# Mutational analysis of a nanobody designed against a 2Fe-2S ferredoxin domain

The target was a 2Fe-2S ferredoxin-type domain-containing protein from Pseudomonadota, and the binder was a nanobody (VHH). Both chains are numbered sequentially, without antibody-specific numbering.

Target sequence: MPRIKFVEHDGTVHEVDVDSGSSLMKAAIDNLVPGIDADCGGECSCATCHVVLTDDWFKRLGSPVDREEEMLDMNPERRDTSRLSCQIRISEELEGIEVLLPEFQF

Starting nanobody: EVQLVESGGGQVETGGSLRLSCQASGSIESLIFVAWFRQRPGKEREFVATIIIASGKLTYGSSVKGRFTISRDNAKSTVYLQMNSLKPEDTAVYYCYAGQPGSKSWGQGTQVTVSS

The two are predicted to dock like this:
């Protein structure tokens, strides 16, 4: 079970161990991590699951494409390493990933 | 792309109220969200409030929560910001912002000045 580190805007850390296969967004919701919404249910029809990755993890996971890119482009708080957490599948390769949560979701 | 026109800015005394309007050029039902931002003198632009169009979910910045209310009128393609209990630190240019897949728009801004 990969260990995921969610970091809230104020620095509060939530470390959770999650089985592979579900999305990063679902992992946060299921573990009651604040700062991520699931309004679109993972269909990438909203951008309320916005997260910011470290440079290293962003390079490893790759840039957003297609609809994810379209949804992120409209986000006024988008960072260089922004992703939508509903589009990131949990696998053993994510062990120790640090996921930064923005103050507001759009 | 959608065009946004803000109105309702002006000068008001501390403790007063103003209502800002953001009229969209098309139906707001096609937008993902509409938000208000503001830029205070000498400060970076900051988030004020947002409404998620599909769900109606509202979110407020901590400095305005309890004093400002965002709302919408789909028939008029308009989003409102009701500002109550205004303080001098609320003085800023207020901007409307809207997002939709692959597109985003800012309004030109409307000045709000709160005198002491």
């Amino acid at each position: 079970m990969p260990r995921i580190k969610f970091v809230e805007h104020d620095g509060t850390v939530h470390e959770v161990d999650v089985d592979s296969g579900s999305s990063l967004m679902k992992a946060a919701i299921d573990n009651l991590v604040p700062g991520i919404d699931a309004d679109c249910g993972g269909e990438c029809s909203c951008a309320t699951c916005h997260v910011v990755l470290t440079d290293d993890w962003f390079k490893r996971l790759g840039s957003p494409v297609d609809r994810e890119e379209e949804m992120l482009d409209m986000n006024p708080e988008r960072r260089d390493t922004s992703r939508l957490s509903c589009q990131i599948r949990i696998s053993e390769e994510l062990e120790g990933i640090e996921v930064l949560l923005p103050e507001f979701q759009f | 792309e959608v065009q946004l026109v803000e109105s309702g800015g002006g000068q008001v005394e501390t403790g007063g109220s103003l209502r800002l309007s953001c009229q969209a050029s098309g139906s707001i039902e096609s937008l993902i969200f509409v938000a208000w931002f503001r830029q205070r003198p000498g400060k970076e632009r900051e988030f004020v409030a947002t409404i998620i169009i599909a769900s109606g979910k509202l979110t407020y910045g901590s400095s305005v929560k309890g004093r400002f209310t965002i709302s919408r009128d789909n028939a008029k393609s308009t989003v409102y910001l009701q500002m109550n209990s205004l303080k001098p630190e609320d003085t800023a240019v207020y901007y409307c912002y809207a997002g939709q897949p692959g597109s985003k728009s800012w309004g030109q801004g409307t000045q709000v000045t709160v005198s002491s």

The target site comprised the helical residues Glu70, Met71, Asp73 and Met74, together with loop residues including Asp37, Asp39, Thr48, Pro76, Phe104 and Phe106. It thus combined hydrophobic and acidic surfaces.

All structures and binding changes reported here were computed, not observed. A script chose the nanobody mutations, and each mutant was compared with the best design up to that point, termed the working design.

## 1. S55K, K57Y and P101V

In CDR2, Ser55 grazed target Asp39 and Lys57 formed a salt bridge with target Asp37; in CDR3, Pro101 rested on target Met71. For this mutant, predicted binding strength fell, and the starting design was retained. Lys55 still only grazed Asp39, Tyr57 lay against Asp39, and Val101 met target Glu70. Losing the salt bridge may have contributed, although its effect was not isolated.

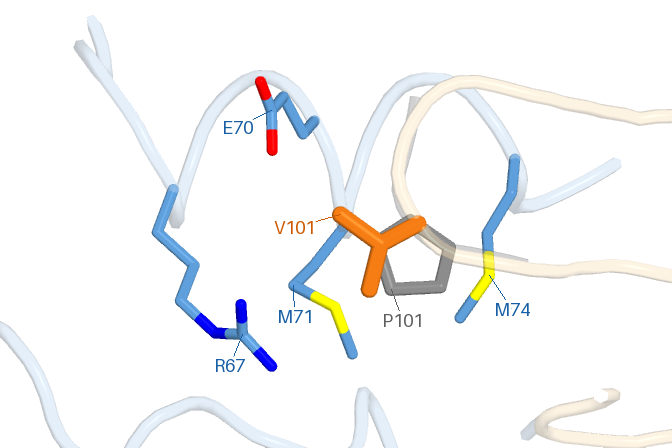
P101V beside target Arg67, Glu70, Met71 and Met74, with the old side chain gray, the new one orange and target residues blue. Throughout, dashed lines are the polar contacts of just the one model drawn; the discussion ignores those that don't recur across predictions.

## 2. I52F

Ile52, in CDR2, lay against target Phe106. The mutant was predicted to bind better and became the working design. Phe52 kept that contact and also reached target Thr48, suggesting that the larger aromatic side chain covered this surface more fully.

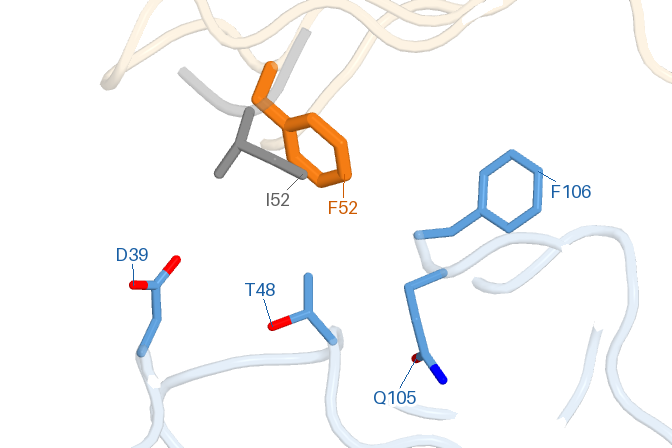
I52F with target Asp39, Thr48, Gln105 and Phe106.

## 3. T59W, P101E and S103M

Thr59, in CDR2, contacted target Phe104. In CDR3, Pro101 lay against target Arg67 and Met71, while Ser103 brushed target Met74. Once these mutations were present, predicted affinity was far lower, and they were discarded. No reliable complex emerged, so added bulk and added charge could not be distinguished as causes.

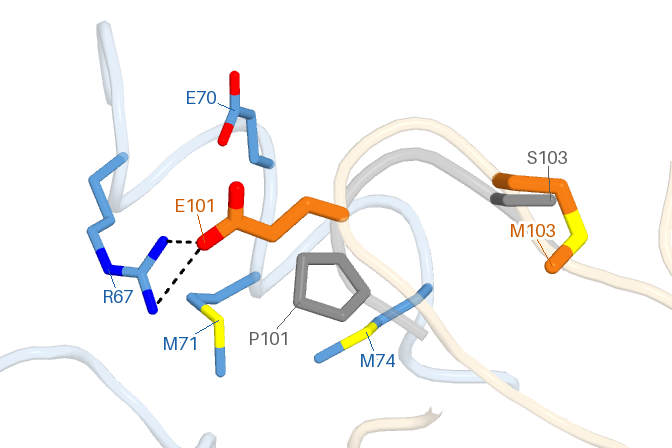
P101E and S103M with target Arg67, Glu70, Met71 and Met74.

## 4. A35K, T50Q and G102P

Ala35 (CDR1) and Thr50 (CDR2) made marginal contact with target Phe106, and Gly102 (CDR3) shared a backbone hydrogen bond with target Glu70. In predicted binding, the mutant was far inferior to the working design and was rejected.

The nanobody adopted a different pose. Lys35 formed a salt bridge with target Asp39 and a hydrogen bond to the Phe106 backbone, Gln50 skimmed target Ser45 and Cys46, and Pro102 met target Phe104. Proline lacks an amide hydrogen and restricts the backbone, which may have disfavored the original arrangement, as may the longer side chains near Phe106.

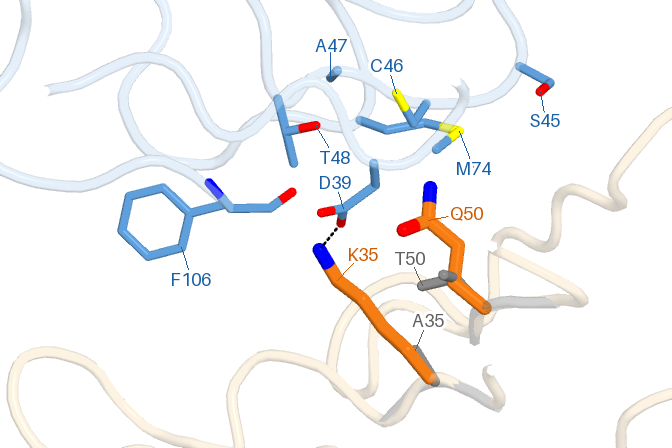
A35K and T50Q, with the old binder laid onto the new pose, beside target Asp39, Ser45, Cys46, Ala47, Thr48, Met74 and Phe106.

## 5. Y97N

Tyr97, in CDR3, hydrogen-bonded to the backbone of target Met74 and leaned on target Pro76. On this prediction, Y97N made binding far weaker, and tyrosine was kept. The mutant could not be placed with confidence. Asparagine can form hydrogen bonds, but probably lacked the reach and ring surface to serve both partners.

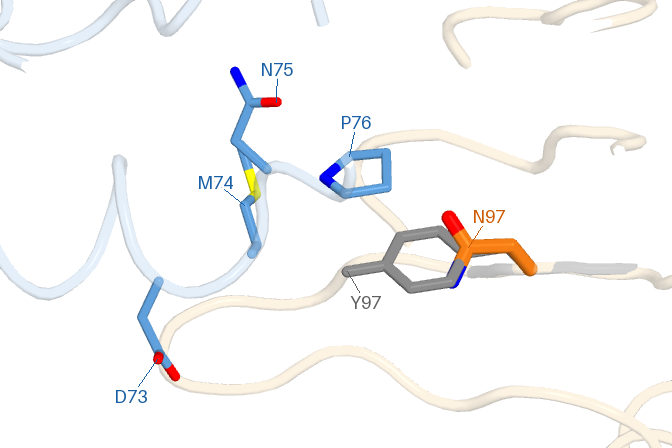
Y97N laid onto the earlier design's pose, with target Asp73, Met74, Asn75 and Pro76.

## 6. G99D

Gly99, in CDR3, lightly touched target Met74. For G99D, computed binding strength dropped sharply, and the mutation was discarded. No dependable pose was found. A carboxylate was plausibly ill-suited to a position facing a hydrophobic methionine on an acidic helix.

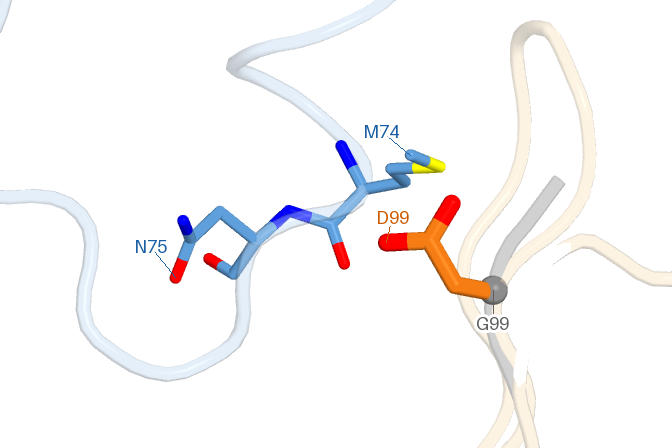
G99D laid onto the earlier design's pose, with target Met74 and Asn75.

## 7. F52S, Y97R and P101A

Phe52 covered target Thr48 and Phe106, Tyr97 engaged target Met74 and Pro76, and Pro101 met target Arg67 and Met71. This mutant was predicted to bind far worse and was set aside. Its placement was uncertain. Removing rings at three interface positions presumably sacrificed close packing, but no single mutation could be blamed.

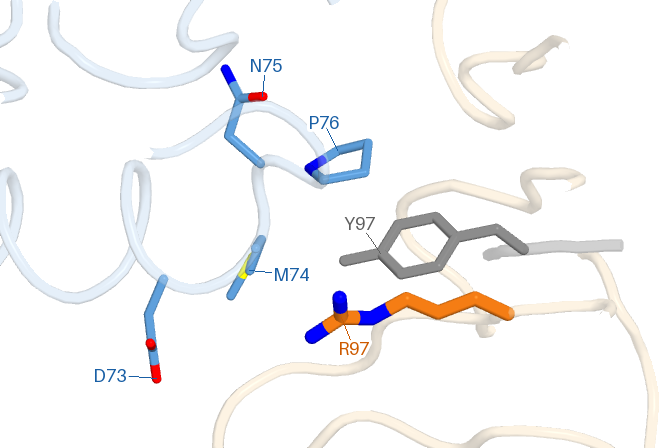
Y97R with target Asp73, Met74, Asn75 and Pro76.

## 8. A35M, Y97T and P101E

Ala35 sat at the edge of target Phe106, Tyr97 bridged target Met74 and Pro76, and Pro101 contacted target Arg67 and Met71. With these mutations, modelled affinity was much lower, and the working design stood. No credible complex was obtained. Threonine's hydroxyl lies much nearer the backbone than tyrosine's and probably could not replace it, though the other mutations may also have mattered.

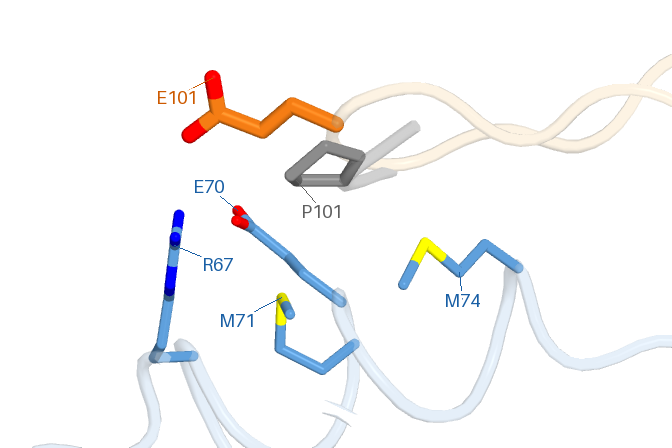
P101E laid onto the earlier design's pose, with target Arg67, Glu70, Met71 and Met74.

## 9. F33W, G102S and S103G

Phe33, in CDR1, nestled against target Met74, Pro76 and Phe106. Gly102 bonded to the target Glu70 backbone, and Ser103 brushed Met74. In computed binding, the mutant fell far below the working design and was not retained. Its pose was unresolved. Tryptophan may have crowded the hydrophobic patch, or moving the glycine may have reshaped CDR3.

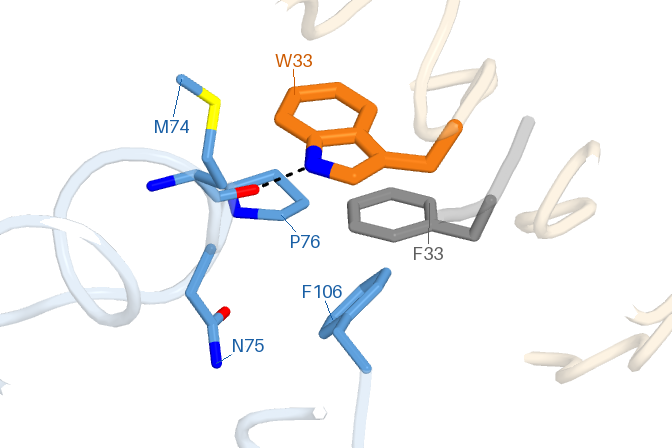
F33W with target Met74, Asn75, Pro76 and Phe106.

## 10. Y97H

This mutation replaced the tyrosine that bonded to the target Met74 backbone and rested on target Pro76. According to the prediction, binding became far weaker, so Tyr97 remained. No reliable pose resulted. Histidine is aromatic and can donate a hydrogen bond, but is shorter, suggesting that the geometry of tyrosine mattered as well as its chemistry.

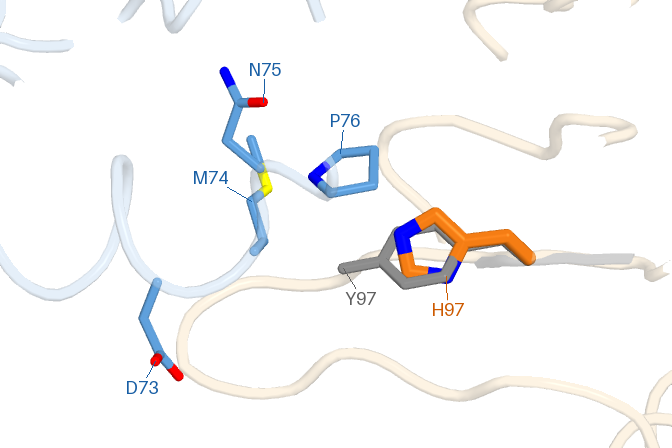
Y97H laid onto the earlier design's pose, with target Asp73, Met74, Asn75 and Pro76.

## 11. A35S

Ala35 made only glancing contact with target Phe106. For A35S, predicted binding strength declined steeply, and alanine was kept. The complex could not be modelled confidently. So slight a contact did not explain the result; a hydroxyl may have been unfavorable among the nearby nonpolar groups.

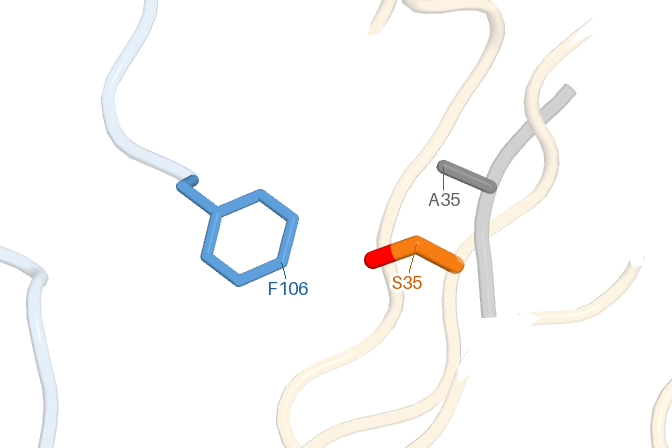
A35S with target Phe106.

## 12. F52L

Phe52 lay across target Thr48 and Phe106. The leucine mutant was predicted to bind worse, and phenylalanine stayed. Leu52 touched the same residues, so the difference presumably lay in the quality of packing. As in the comparison with isoleucine, a flat ring appeared to fit better than a branched aliphatic chain.

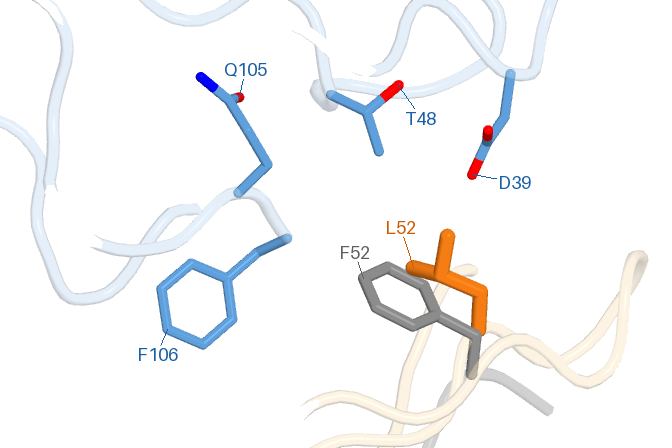
F52L with target Asp39, Thr48, Gln105 and Phe106.

## 13. L31I

Leu31, in CDR1, had no persistent contact with the target. Once L31I was introduced, predicted affinity was higher, and the mutant became the working design. Ile31 made no steady contact either, and nanobody Lys104 lost its packing against target Asp73 and Met74. The contacts therefore did not explain the gain, which may have arisen indirectly through the shape of CDR1.

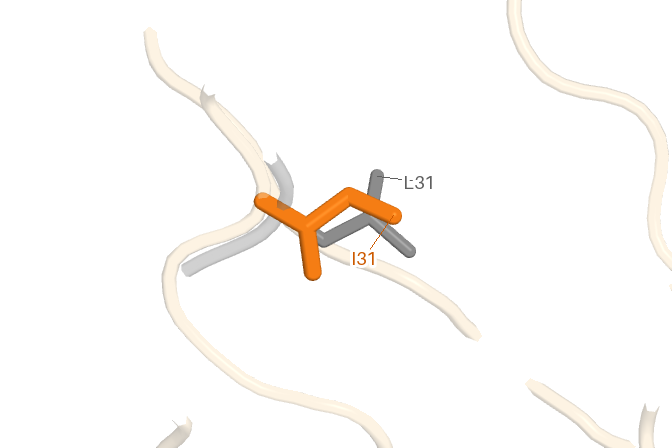
L31I, with no target residue close enough to be drawn.

## 14. I32L, T59D and P101E

Ile32 (CDR1) contacted target Met74, Thr59 target Phe104, and Pro101 target Met71. In modelled binding, this mutant was far inferior to the working design and was dropped.

Leu32 preserved the Met74 contact, whereas Asp59 only skimmed Phe104. Glu101 still met Met71 and formed a salt bridge with target Arg67, but also approached target Glu70. Like-charge repulsion and looser packing at Phe104 may together have outweighed the new salt bridge.

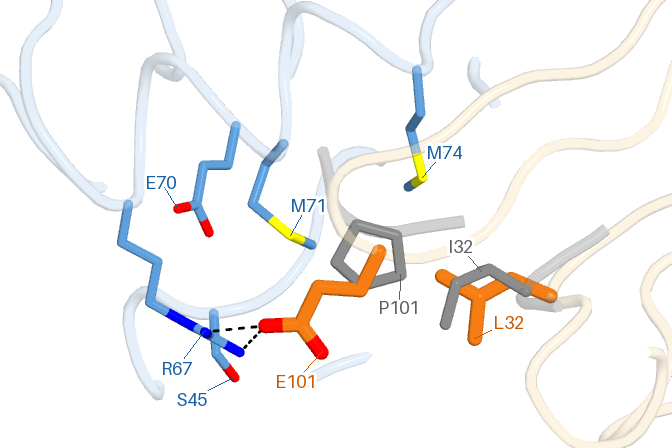
P101E and I32L with target Ser45, Arg67, Glu70, Met71 and Met74.

## 15. I32N, G99A and K104H

Ile32 rested on target Met74, which Gly99 only grazed. Lys104, in CDR3, formed a salt bridge with target Asp73 and a hydrogen bond to its backbone. On this prediction, the mutations made binding stronger, and all three entered the working design.

Asn32 maintained the Met74 contact, while Ala99 and the unchanged Pro101 now also packed against that methionine. His104 kept the backbone bond and exchanged the salt bridge for a hydrogen bond to the Asp73 side chain. Closer enclosure of Met74 was a plausible explanation, although no mutation could be credited individually.

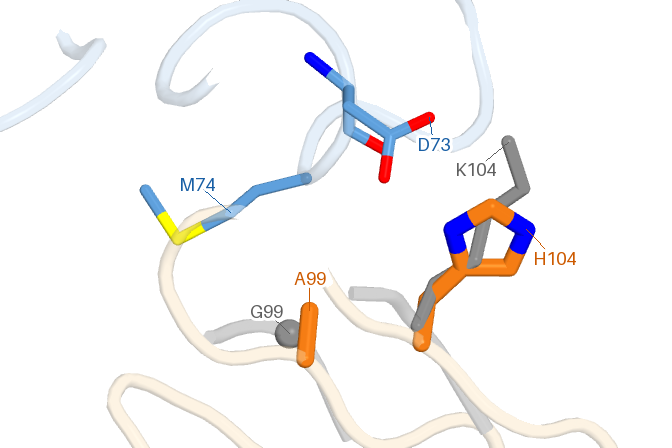
K104H and G99A with target Asp73 and Met74.

## 16. Y97R

In the updated working design, Tyr97 still engaged the target Met74 backbone and Pro76. For Y97R, computed binding strength fell greatly, and the mutation was rejected. No trustworthy pose was obtained. Arginine has length and hydrogen-bond donors, but its flexible, charged side chain was probably a poor substitute for a rigid ring against proline.

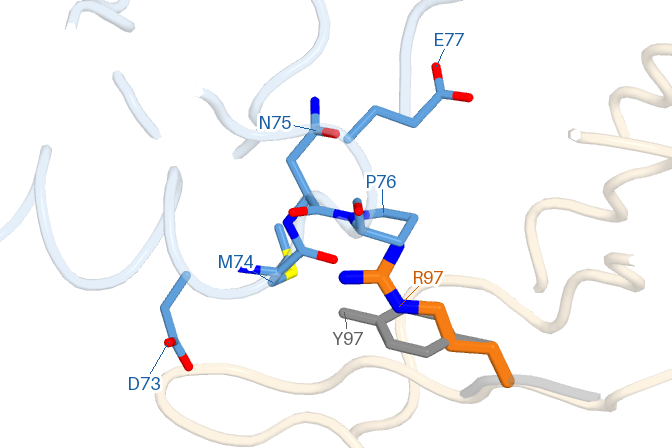
Y97R laid onto the earlier design's pose, with target Asp73, Met74, Asn75, Pro76 and Glu77.

## 17. F52I, Y97R and S103N

Phe52 contacted target Thr48 and Phe106, Tyr97 held target Met74 and Pro76, and Ser103 now brushed target Asp73. The mutant was predicted to bind far worse and was discarded. Its placement was again uncertain. Y97R alone had produced a large predicted loss and could have sufficed here; F52I also reversed an earlier favorable change.

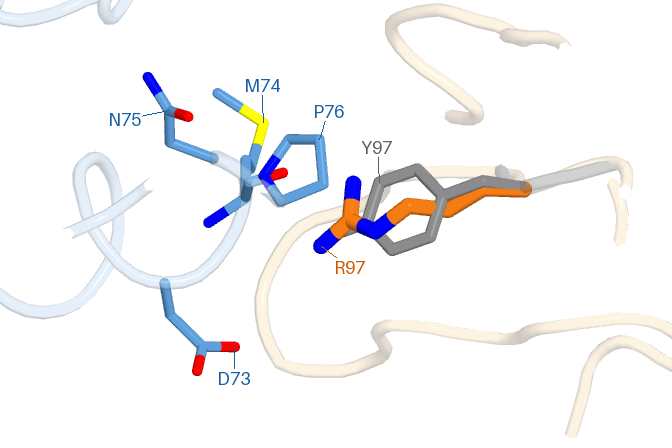
Y97R with target Asp73, Met74, Asn75 and Pro76.

## The final design and the requirements of the site

The best design was mutant 15, carrying L31I, I32N, I52F, G99A and K104H. It had a confidently modelled interface and was predicted to bind far better than the starting nanobody.

Final nanobody: EVQLVESGGGQVETGGSLRLSCQASGSIESINFVAWFRQRPGKEREFVATIFIASGKLTYGSSVKGRFTISRDNAKSTVYLQMNSLKPEDTAVYYCYAAQPGSHSWGQGTQVTVSS

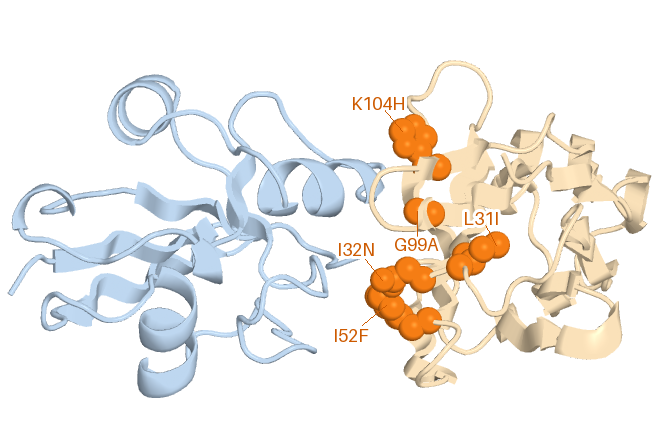
The whole final complex, with the target pale blue, the binder pale orange and side chains differing from the start shown as orange spheres.

The predictions favored aromatic coverage of the target's hydrophobic surface. Nanobody Phe33, Phe37, Phe47 and Phe52 surrounded target Phe106, while Phe47 and Thr59 covered target Phe104. Position 52 preferred phenylalanine to leucine or isoleucine. The clearest requirement was tyrosine at position 97, bonding to the target Met74 backbone and resting on target Pro76, which nanobody Phe33, Phe37 and Trp106 also contacted.

Around target Met74, the favored design placed the compact residues Asn32, Ala99 and Pro101. It met the acidic parts of the site with Lys57, paired to target Asp37 and Asp39, with His104, bonded to target Asp73, and with the Gly102 backbone, bonded to that of target Glu70. Of these, only position 99 was mutated alone. Isoleucine was preferred at position 31, for reasons the contacts left unclear.

The predictions argued against replacing Tyr97 or Ala35, and against aspartate at position 99. Every mutant that altered Pro101 also fared worse, though always alongside other changes. New salt bridges did not rescue mutants that shifted the pose or brought like charges together.